# Reshaping an antibody against sulfurtransferase TusA

Our target was the sulfurtransferase TusA: MTENQDTVLDVTGLTCPLPVLRAQKRLRELSPGVILRVLATDPIAAIDFPHFCHESGHELLESTKEDKILIFRIKCRSEKI

Our starting binder was this antibody Fv: VH: QVQLVQSGAEVKKPGSSVKVSCKASGGNFRRFLISWVRQAPGQGLEWMGWIIPINSDTNYAQKFQGRVIITADESSNTAYMELNSLKSEDTAVYYCAKVGSERALLRGGSGGHALYIWGQGTMVTVSS VL: DIVLTQTPLSLPVSLGDQASISCRSSQSLVDGDGYSLLHWYLQKPGQSPKLLIYKTSNRASGVPDRFSGSGSGTDFTLKISRVEAEDLGVYFCSQTDGSLRETFGAGTKLELK

The predicted pose of the binder on its target:
């Protein structure tokens, strides 16, 4: 249900550091509380996104893998740096 | 600051198995990618596979699929590579290596998925 | 799998020479972000390999600027502008695909004449 409401960022085919940099840029454009659904294929994204969320204060709601696609749901933080 | 220390040399008979350990110190092991690479005497480097402990994801080179098992134990910060059904052709130095630098994620300097930090290597000799 | 072909396999030099090592890929290495994930390692006798160059042209930390990498598509080159004794050893090129699967070239031995 909530998946259909997520803002989607497709970073499949991109490799580190681009998936996180693109997600960071997109999150700056979103209102607090909006959920960004990130689709990635670089396996290192499983390391990068939890780290990025911890450092940035954006909330990592979900980190899953379906076939070769890594999926992250990130809630935009209410306060900015 | 991150170091990878491997288990000692082993001598094995054909048909047996070997399990090489790779203990990490420093950094956050859960967030590593540990790759395994071997080198037969006088030969080049051959990638075997990797593991990402945080989600237990693995990937194996086709040549080793079905014979290699790569695992990680977060409680001991140790990755393992097990190679089964050993043959004399498996005589090699086995390396573990870490992809990239943790400091590089948000600074754009991850090493392009390159192997930045290497263990000292483990000699495995397979002989009758 | 992608095959990397290094030439030459042996490169005799005098100290102070310029050295050039080629790595050719069986397939183009341009991935979805436009970068070639082509890396270079040096293995000195009795040691583990050490990263020199990543993503075609980026020097790893502590690598002297006499080392440079270049190339695109299928053809890549490592150059050493002035060979020093500490540069002797075997040079490997390596590629990483978008799933982090790796292949290595056979190596080029840089040795004194």
């Amino acid at each position: 249900m909530t998946e259909n409401q997520d803002t989607v960022l497709d970073v499949t085919g991109l490799t580190c550091p681009l998936p996180v940099l693109r997600a960071q840029k997109r999150l700056r454009e979103l209102s607090p509380g909006v959920i960004l659904r990130v689709l990635a294929t670089d396996p290192i994204a499983a390391i990068d996104f939890p780290h990025f969320c911890h450092e940035s204060g954006h909330e990592l709601l979900e980190s899953t893998k379906e076939d070769k696609i890594l999926i992250f749901r990130i809630k935009c933080r209410s306060e900015k740096i | 600051q991150v170091q990878l220390v491997q288990s000692g040399a082993e001598v094995k008979k054909p048909g047996s198995s070997v399990k090489v350990s790779c203990k990490a110190s420093g950094g956050n092991f859960r967030r590593f990618l540990i790759s395994w690479v071997r080198q037969a005497p006088g030969q080049g480097l051959e990638w075997m596979g990797w593991i990402i402990p945080i989600n237990s994801d693995t990937n194996y080179a086709q040549k080793f699929q079905g014979r290699v098992i790569i695992t990680a134990d977060e409680s001991s910060n140790t990755a393992y590579m097990e190679l089964n059904s050993l043959k004399s052709e498996d005589t090699a130095v086995y390396y573990c290596a870490k992809v990239g630098s943790e400091r590089a994620l948000l600074r754009g300097g991850s090493g392009g998925h390159a192997l930045y930090i290497w263990g000292q290597g483990t000699m495995v000799t397979v002989s009758s | 799998d992608i095959v990397l072909t290094q030439t030459p396999l042996s490169l005799p030099v005098s100290l102070g020479d310029q050295a050039s090592i080629s790595c050719r890929s069986s397939q183009s290495l341009v991935d979805g972000d436009g970068y070639s994930l082509l890396h270079w390692y040096l293995q000195k006798p009795g040691q583990s390999p050490k990263l020199l160059i990543y993503k075609t042209s980026n020097r790893a930390s502590g690598v002297p600027d006499r080392f440079s990498g270049s190339g695109s598509g299928t053809d890549f080159t490592l150059k050493i502008s002035r060979v020093e004794a500490e540069d002797l050893g075997v040079y490997f090129c390596s590629q990483t695909d978008g799933s982090l699967r790796e292949t290595f070239g056979a190596g080029t031995k840089l040795e004194l004449k």

The site combined a target loop around T15 and C16, the loop residue D42, a helical surface running from P43 to E55, and the strand residue K65. Every structure and every verdict on binding here came from computation, with nothing measured in an experiment.

A script chose the mutations, and each step was built on and compared with the best design so far, the baseline. Numbering runs sequentially along each chain. Antibody residues carry a heavy-chain or light-chain label; the others belong to the target.

## Step 1: heavy-chain R31T and W50V, light-chain L100F

We began with heavy-chain R to T at position 31 and W to V at position 50, plus light-chain L to F at position 100. Heavy-chain R31 had hydrogen-bonded to H51, heavy-chain W50 had rested on P43, and light-chain L100 on P43 and I44.

Predicted affinity fell far below the baseline. The variant could not be placed reliably, perhaps because both residues covering P43 changed shape while the reach to H51 shortened.

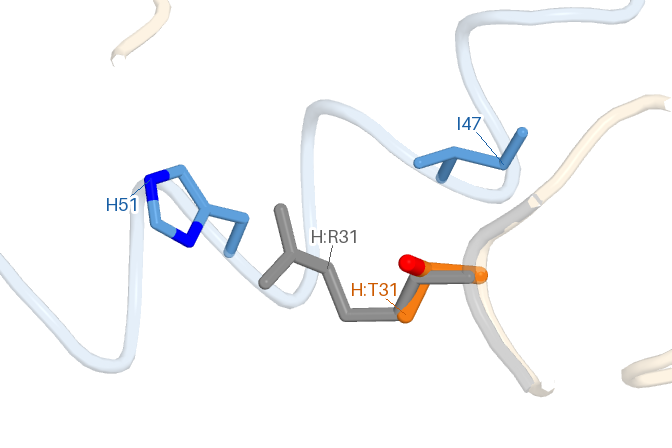
Heavy-chain R31T near target I47 and H51, with the variant laid onto the earlier pose; old side chains are gray, new ones orange and target residues blue. Only one of the repeated predictions is pictured each time, with dashes for its possible hydrogen bonds; the description keeps to bonds found in a majority of the models.

## Step 2: light-chain G32E and L37Y

Next came light-chain G to E at position 32 and L to Y at position 37, both in CDR-L1. The glycine had grazed G13 and L14, and the leucine T15.

Following these mutations, the target was predicted to be bound worse than by the baseline. Yet the tyrosine hydrogen-bonded to T15 and the C16 backbone, and light-chain D31 bonded to T15, while the glutamate stayed peripheral. The contacts did not explain the loss.

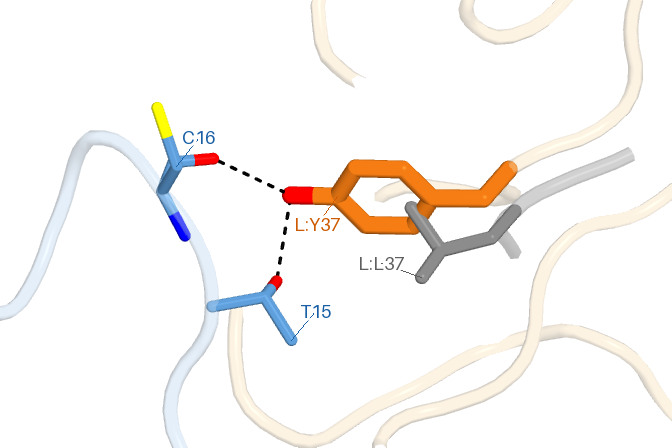
Light-chain L37Y beside target T15 and C16.

## Step 3: heavy-chain D57I, light-chain K55V

Here we had heavy-chain D to I at position 57 and light-chain K to V at position 55. The aspartate had formed a salt bridge with K65, and the lysine a hydrogen bond to the C16 backbone.

If I had to sum up the prediction, it would be: much worse. No trustworthy arrangement emerged. Hydrocarbon side chains can supply neither interaction, though we could not tell which loss mattered more.

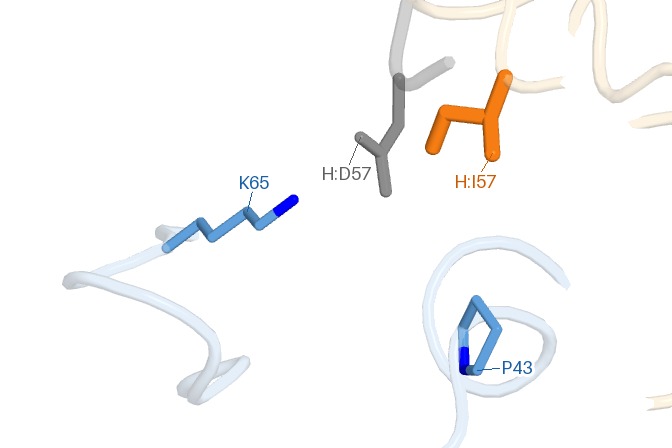
Heavy-chain D57I with target P43 and K65.

## Step 4: heavy-chain D57G, light-chain G32F

This step paired heavy-chain D to G at position 57, the partner of K65, with light-chain G to F at position 32, which had skimmed G13 and L14.

The result was modelled as a far looser binder than the baseline, with no dependable pose. Losing the salt bridge was one plausible cause; replacing a flexible loop glycine with a bulky ring was another.

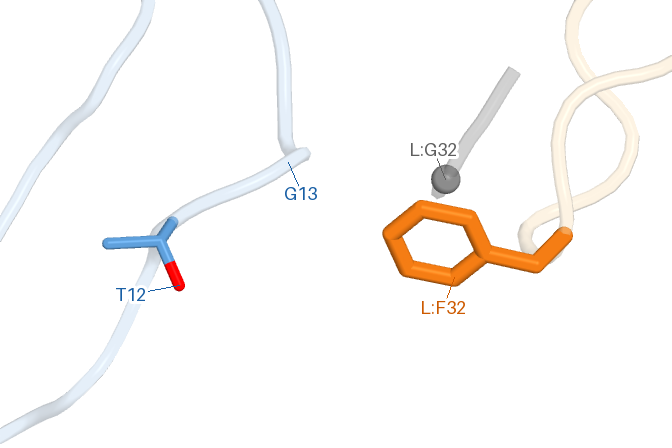
Light-chain G32F near target T12 and G13, with the variant laid onto the earlier pose.

## Step 5: heavy-chain A104G, light-chain D33N

Then came heavy-chain A to G at position 104 and light-chain D to N at position 33. The alanine had no lasting target contact, and the aspartate lay against L18.

Modelling suggested that the binder gained affinity, and both mutations entered the baseline. The asparagine kept L18 and hydrogen-bonded to the side chain and backbone of T15. An amide can donate hydrogen bonds where a carboxylate cannot, which probably suited this loop.

Light-chain D31 also bonded to T15, while heavy-chain L33 met I44 and heavy-chain L106 met D48. The new glycine stayed off the target but may have helped by loosening CDR-H3.

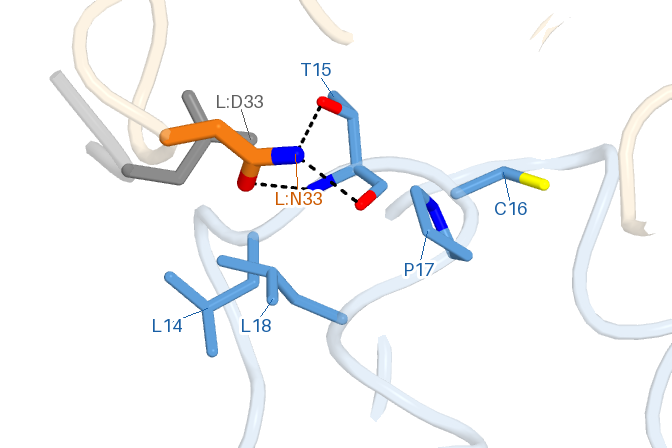
Light-chain D33N against target residues L14 through L18.

## Step 6: heavy-chain R31V and L105N, light-chain N33L

The mutations were heavy-chain R to V at position 31 and L to N at position 105, with light-chain N to L at position 33. The arginine had touched I47 and bonded to H51, the leucine had touched I44, and the asparagine had bonded to T15.

Predicted affinity decreased relative to the baseline. Heavy-chain V31 met I47 and P50, heavy-chain N105 kept I44, and light-chain L33 met P17 and L18. Nonpolar packing apparently did not repay the lost bonds to H51 and T15.

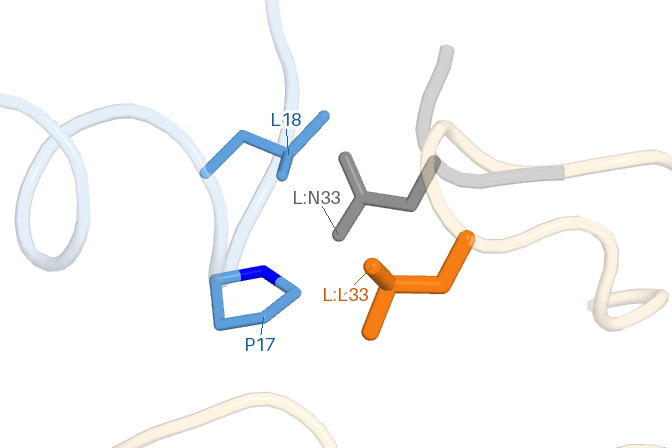
Light-chain N33L near target P17 and L18, with the old binder laid onto the new pose.

## Step 7: heavy-chain H113Y, light-chain N33D and S99G

We moved to heavy-chain H to Y at position 113, with light-chain N to D at position 33 and S to G at position 99. The histidine had touched C16 and bonded to D42, the asparagine had held T15, and the serine had brushed P43.

Afterwards, the target was expected to be bound far worse, and its placement was uncertain. The starting design had docked with that same aspartate, so the reversion alone seemed an insufficient explanation. Tyrosine may have fitted poorly beside D42.

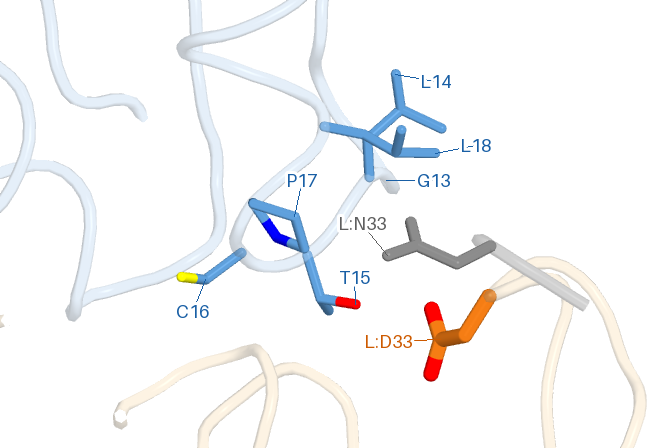
Light-chain N33D near target residues G13 through L18, with the variant laid onto the earlier pose.

## Step 8: heavy-chain R31I and D57Q

Both mutations were heavy-chain ones: R to I at position 31 and D to Q at position 57. The old residues had engaged I47 and H51, and K65, respectively.

In short, the computed verdict was much worse. The antibody shifted, the isoleucine lay on P50 and H51 without hydrogen bonding, and the glutamine only grazed K65 and L70. A neutral amide seemed a poor substitute for the acid, although the arginine's removal confounded that reading.

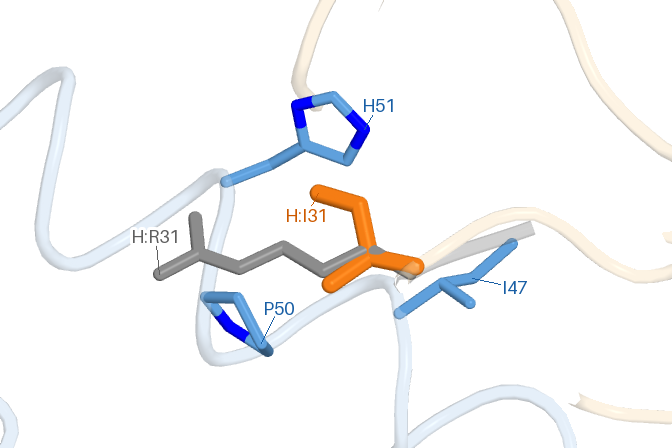
Heavy-chain R31I with target I47, P50 and H51, with the old binder laid onto the new pose.

## Step 9: heavy-chain N55W, light-chain N33T

Now we had heavy-chain N to W at position 55 and light-chain N to T at position 33. The first asparagine had lightly touched A46 and L70; the second had engaged T15 and L18.

This binder was predicted to be far looser than the baseline. The tryptophan spread across A46, S63 through K65, and L70, bonding to the S63 backbone. But the pose moved, heavy-chain R31 left H51, and the threonine kept only L18. The large ring may have won its contacts by displacing others.

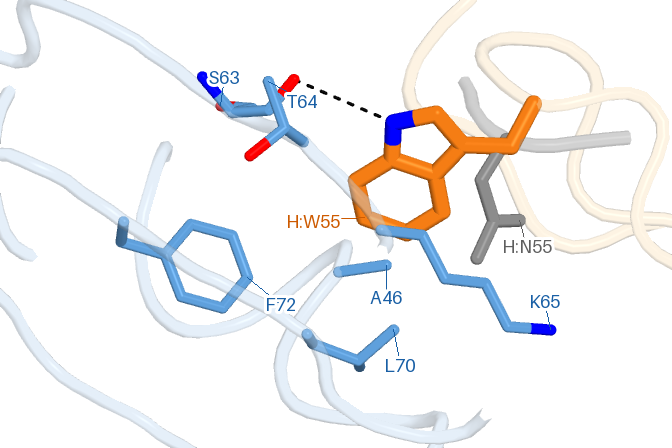
Heavy-chain N55W among target A46, S63, T64, K65, L70 and F72, with the old binder laid onto the new pose.

## Step 10: heavy-chain R31E, light-chain G98Y and L100S

This step combined heavy-chain R to E at position 31 with light-chain G to Y at position 98 and L to S at position 100. The arginine had engaged I47 and H51, the glycine had skirted T41 through P43, and the leucine had covered P43 and I44.

Modelling suggested a large loss of affinity. The glutamate and tyrosine made only glancing contact, and the serine kept P43 but lost I44. Reversing a charge near an acidic helix and thinning the hydrophobic cover could both have contributed.

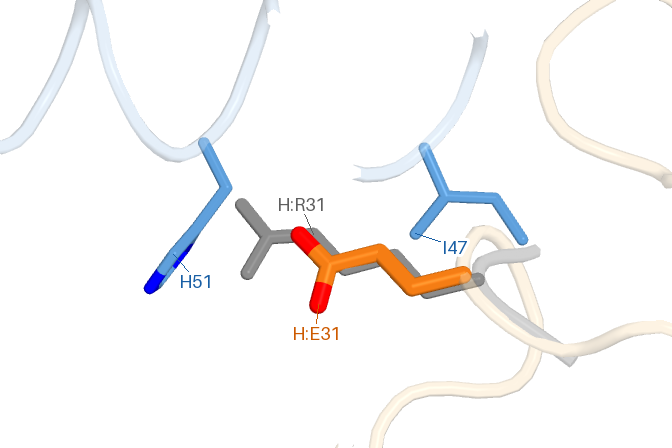
Heavy-chain R31E near target I47 and H51.

## Step 11: heavy-chain R103Y, light-chain Y35N

Next were heavy-chain R to Y at position 103, in CDR-H3, and light-chain Y to N at position 35. Neither old residue had touched the target consistently.

Predicted affinity increased, and both mutations joined the baseline. The new tyrosine settled against V20, D48, H51 and F52 and hydrogen-bonded to E55, while heavy-chain S101 bonded to D48. Heavy-chain R31 lost its bond to H51, and the new asparagine stayed off the target. An aromatic ring with a polar tip likely suited this mixed surface, though it was never tested alone.

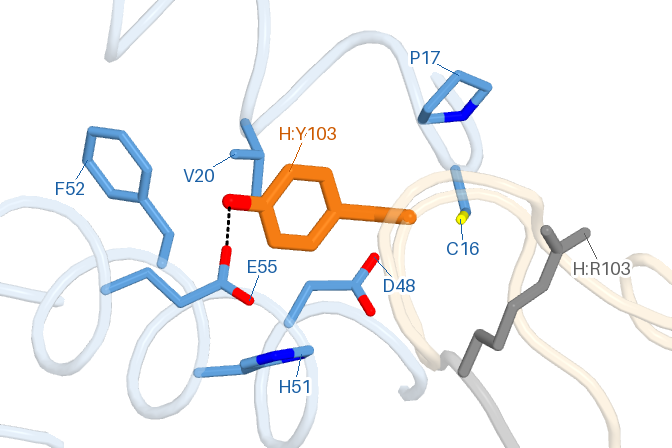
Heavy-chain R103Y among target C16, P17, V20, D48, H51, F52 and E55, with the old binder laid onto the new pose.

## Step 12: heavy-chain G108N and H113R, light-chain A60F

Here came heavy-chain G to N at position 108 and H to R at position 113, plus light-chain A to F at position 60. Only the histidine had steady contacts, touching T15, C16 and I44 and bonding to D42.

Following these mutations, the target was expected to be bound better, and all were carried forward. The arginine kept T15 and formed a salt bridge with D42, and heavy-chain R31 regained its bond to H51. The other new residues stayed clear of the target, making charge pairing the likeliest, though unproven, explanation.

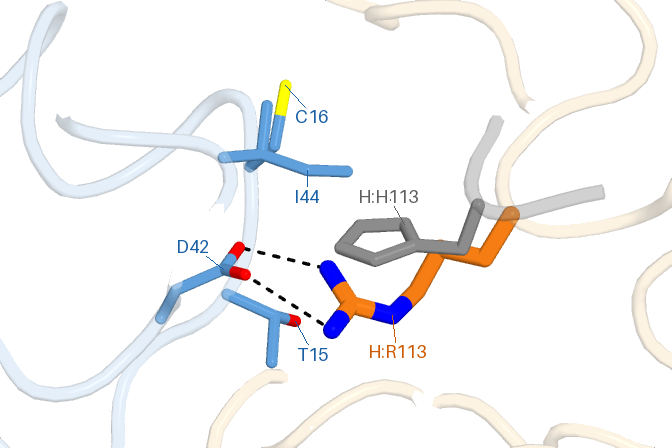
Heavy-chain H113R with target T15, C16, D42 and I44.

## Step 13: light-chain D31N and N33W

We returned to CDR-L1 with light-chain D to N at position 31 and N to W at position 33. Both old residues had hydrogen-bonded to T15.

Summed up, the prediction was far worse. The new asparagine lost steady contact, and the tryptophan lay on P17 and L18. Bonds from the heavy chain to D48 and H51 also disappeared. As with leucine at this position, packing seemed unable to replace a polar hold on T15.

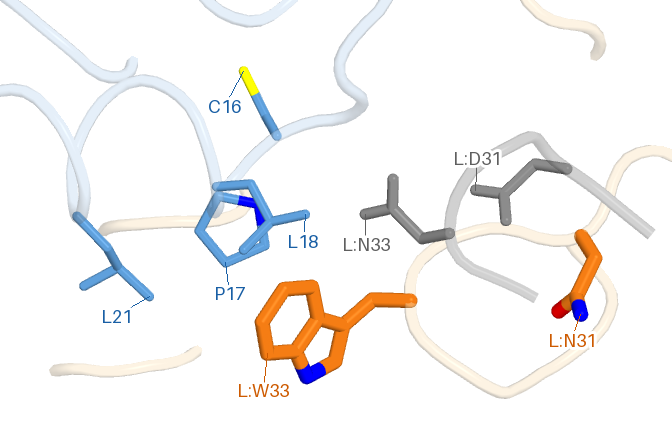
Light-chain N33W and D31N near target C16, P17, L18 and L21, with the old binder laid onto the new pose.

## Step 14: heavy-chain R31H and W50L

These mutations were heavy-chain R to H at position 31 and W to L at position 50. The arginine had engaged I47 and H51, and the tryptophan P43.

The resulting binder was computed to be much looser than the baseline. The histidine merely brushed I47, and the leucine made no lasting contact. Both were probably too short, and light-chain L100 returning to P43 did not compensate.

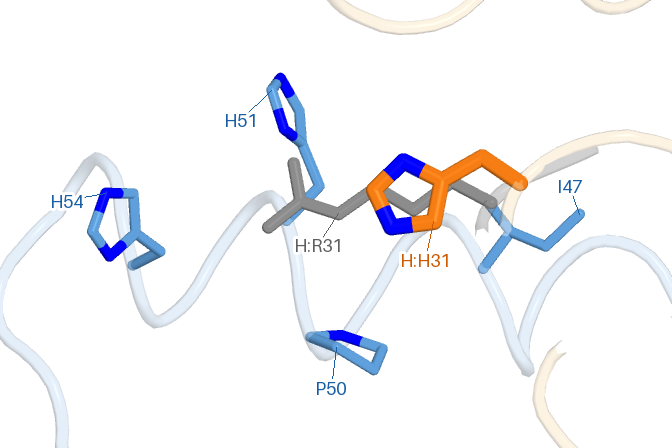
Heavy-chain R31H near target I47, P50, H51 and H54.

## Step 15: heavy-chain E102A, light-chain S99N

This step brought heavy-chain E to A at position 102 and light-chain S to N at position 99. The glutamate had grazed C16 and P17, and the serine P43.

Modelling suggested that the binder lost affinity. Both replacements stayed marginal, and light-chain N33 gained a bond to the C16 backbone. However, heavy-chain S101 lost its bond to D48 and heavy-chain R31 its bond to H51, so the cost may have been indirect.

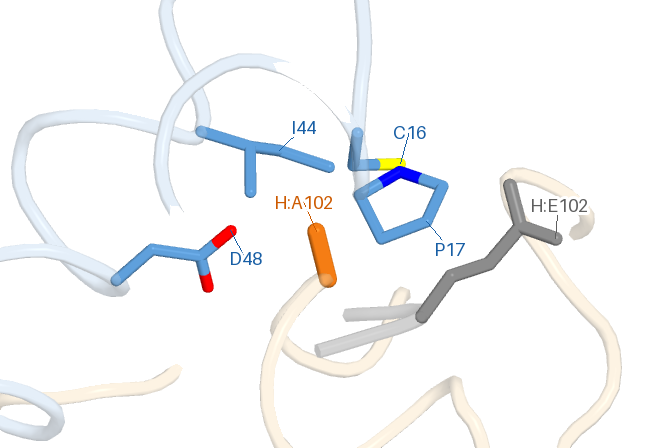
Heavy-chain E102A near target C16, P17, I44 and D48.

## What TusA wanted from a binder

The best design came from step 12, keeping the mutations of steps 5 and 11. Its interface was modelled with confidence, and its predicted binding was far better than at the start.

Its sequence was: VH: QVQLVQSGAEVKKPGSSVKVSCKASGGNFRRFLISWVRQAPGQGLEWMGWIIPINSDTNYAQKFQGRVIITADESSNTAYMELNSLKSEDTAVYYCAKVGSEYGLLRNGSGGRALYIWGQGTMVTVSS VL: DIVLTQTPLSLPVSLGDQASISCRSSQSLVDGNGNSLLHWYLQKPGQSPKLLIYKTSNRFSGVPDRFSGSGSGTDFTLKISRVEAEDLGVYFCSQTDGSLRETFGAGTKLELK

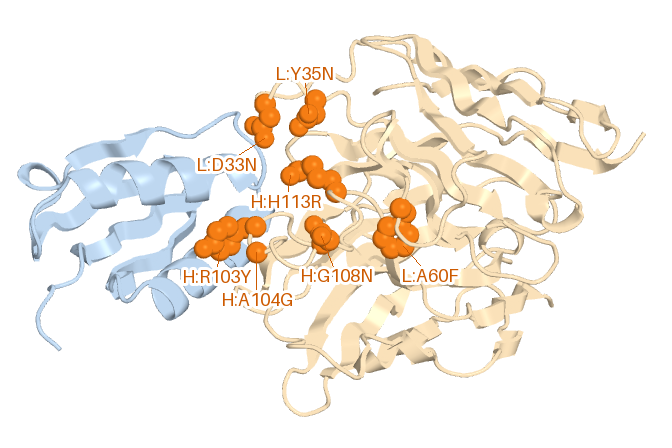
The final complex, with the target pale blue, the binder pale orange and side chains that differ from the start as orange spheres.

The predictions favored complementary charges: heavy-chain R113 against D42, and heavy-chain D57 against K65. At T15 they favored compact hydrogen-bonding partners, light-chain D31 and N33. Around D48 and H51 they favored the aromatic heavy-chain Y103, which also covered V20 and F52, supported by the hydroxyl of heavy-chain S101 and the long reach of heavy-chain R31. The nonpolar stretch from P43 to P50 took hydrophobic cover from heavy-chain W50, I52 and I54 and light-chain L100.

Because mutations always came in groups, these remained inferences. Still, every variant that replaced heavy-chain R31, W50 or D57, or light-chain N33 or L100, was predicted to bind worse. The predictions argued against shortening those heavy-chain residues or removing their charges, trading the bonds at T15 for hydrophobic bulk, and adding large rings at the rim at the expense of established contacts.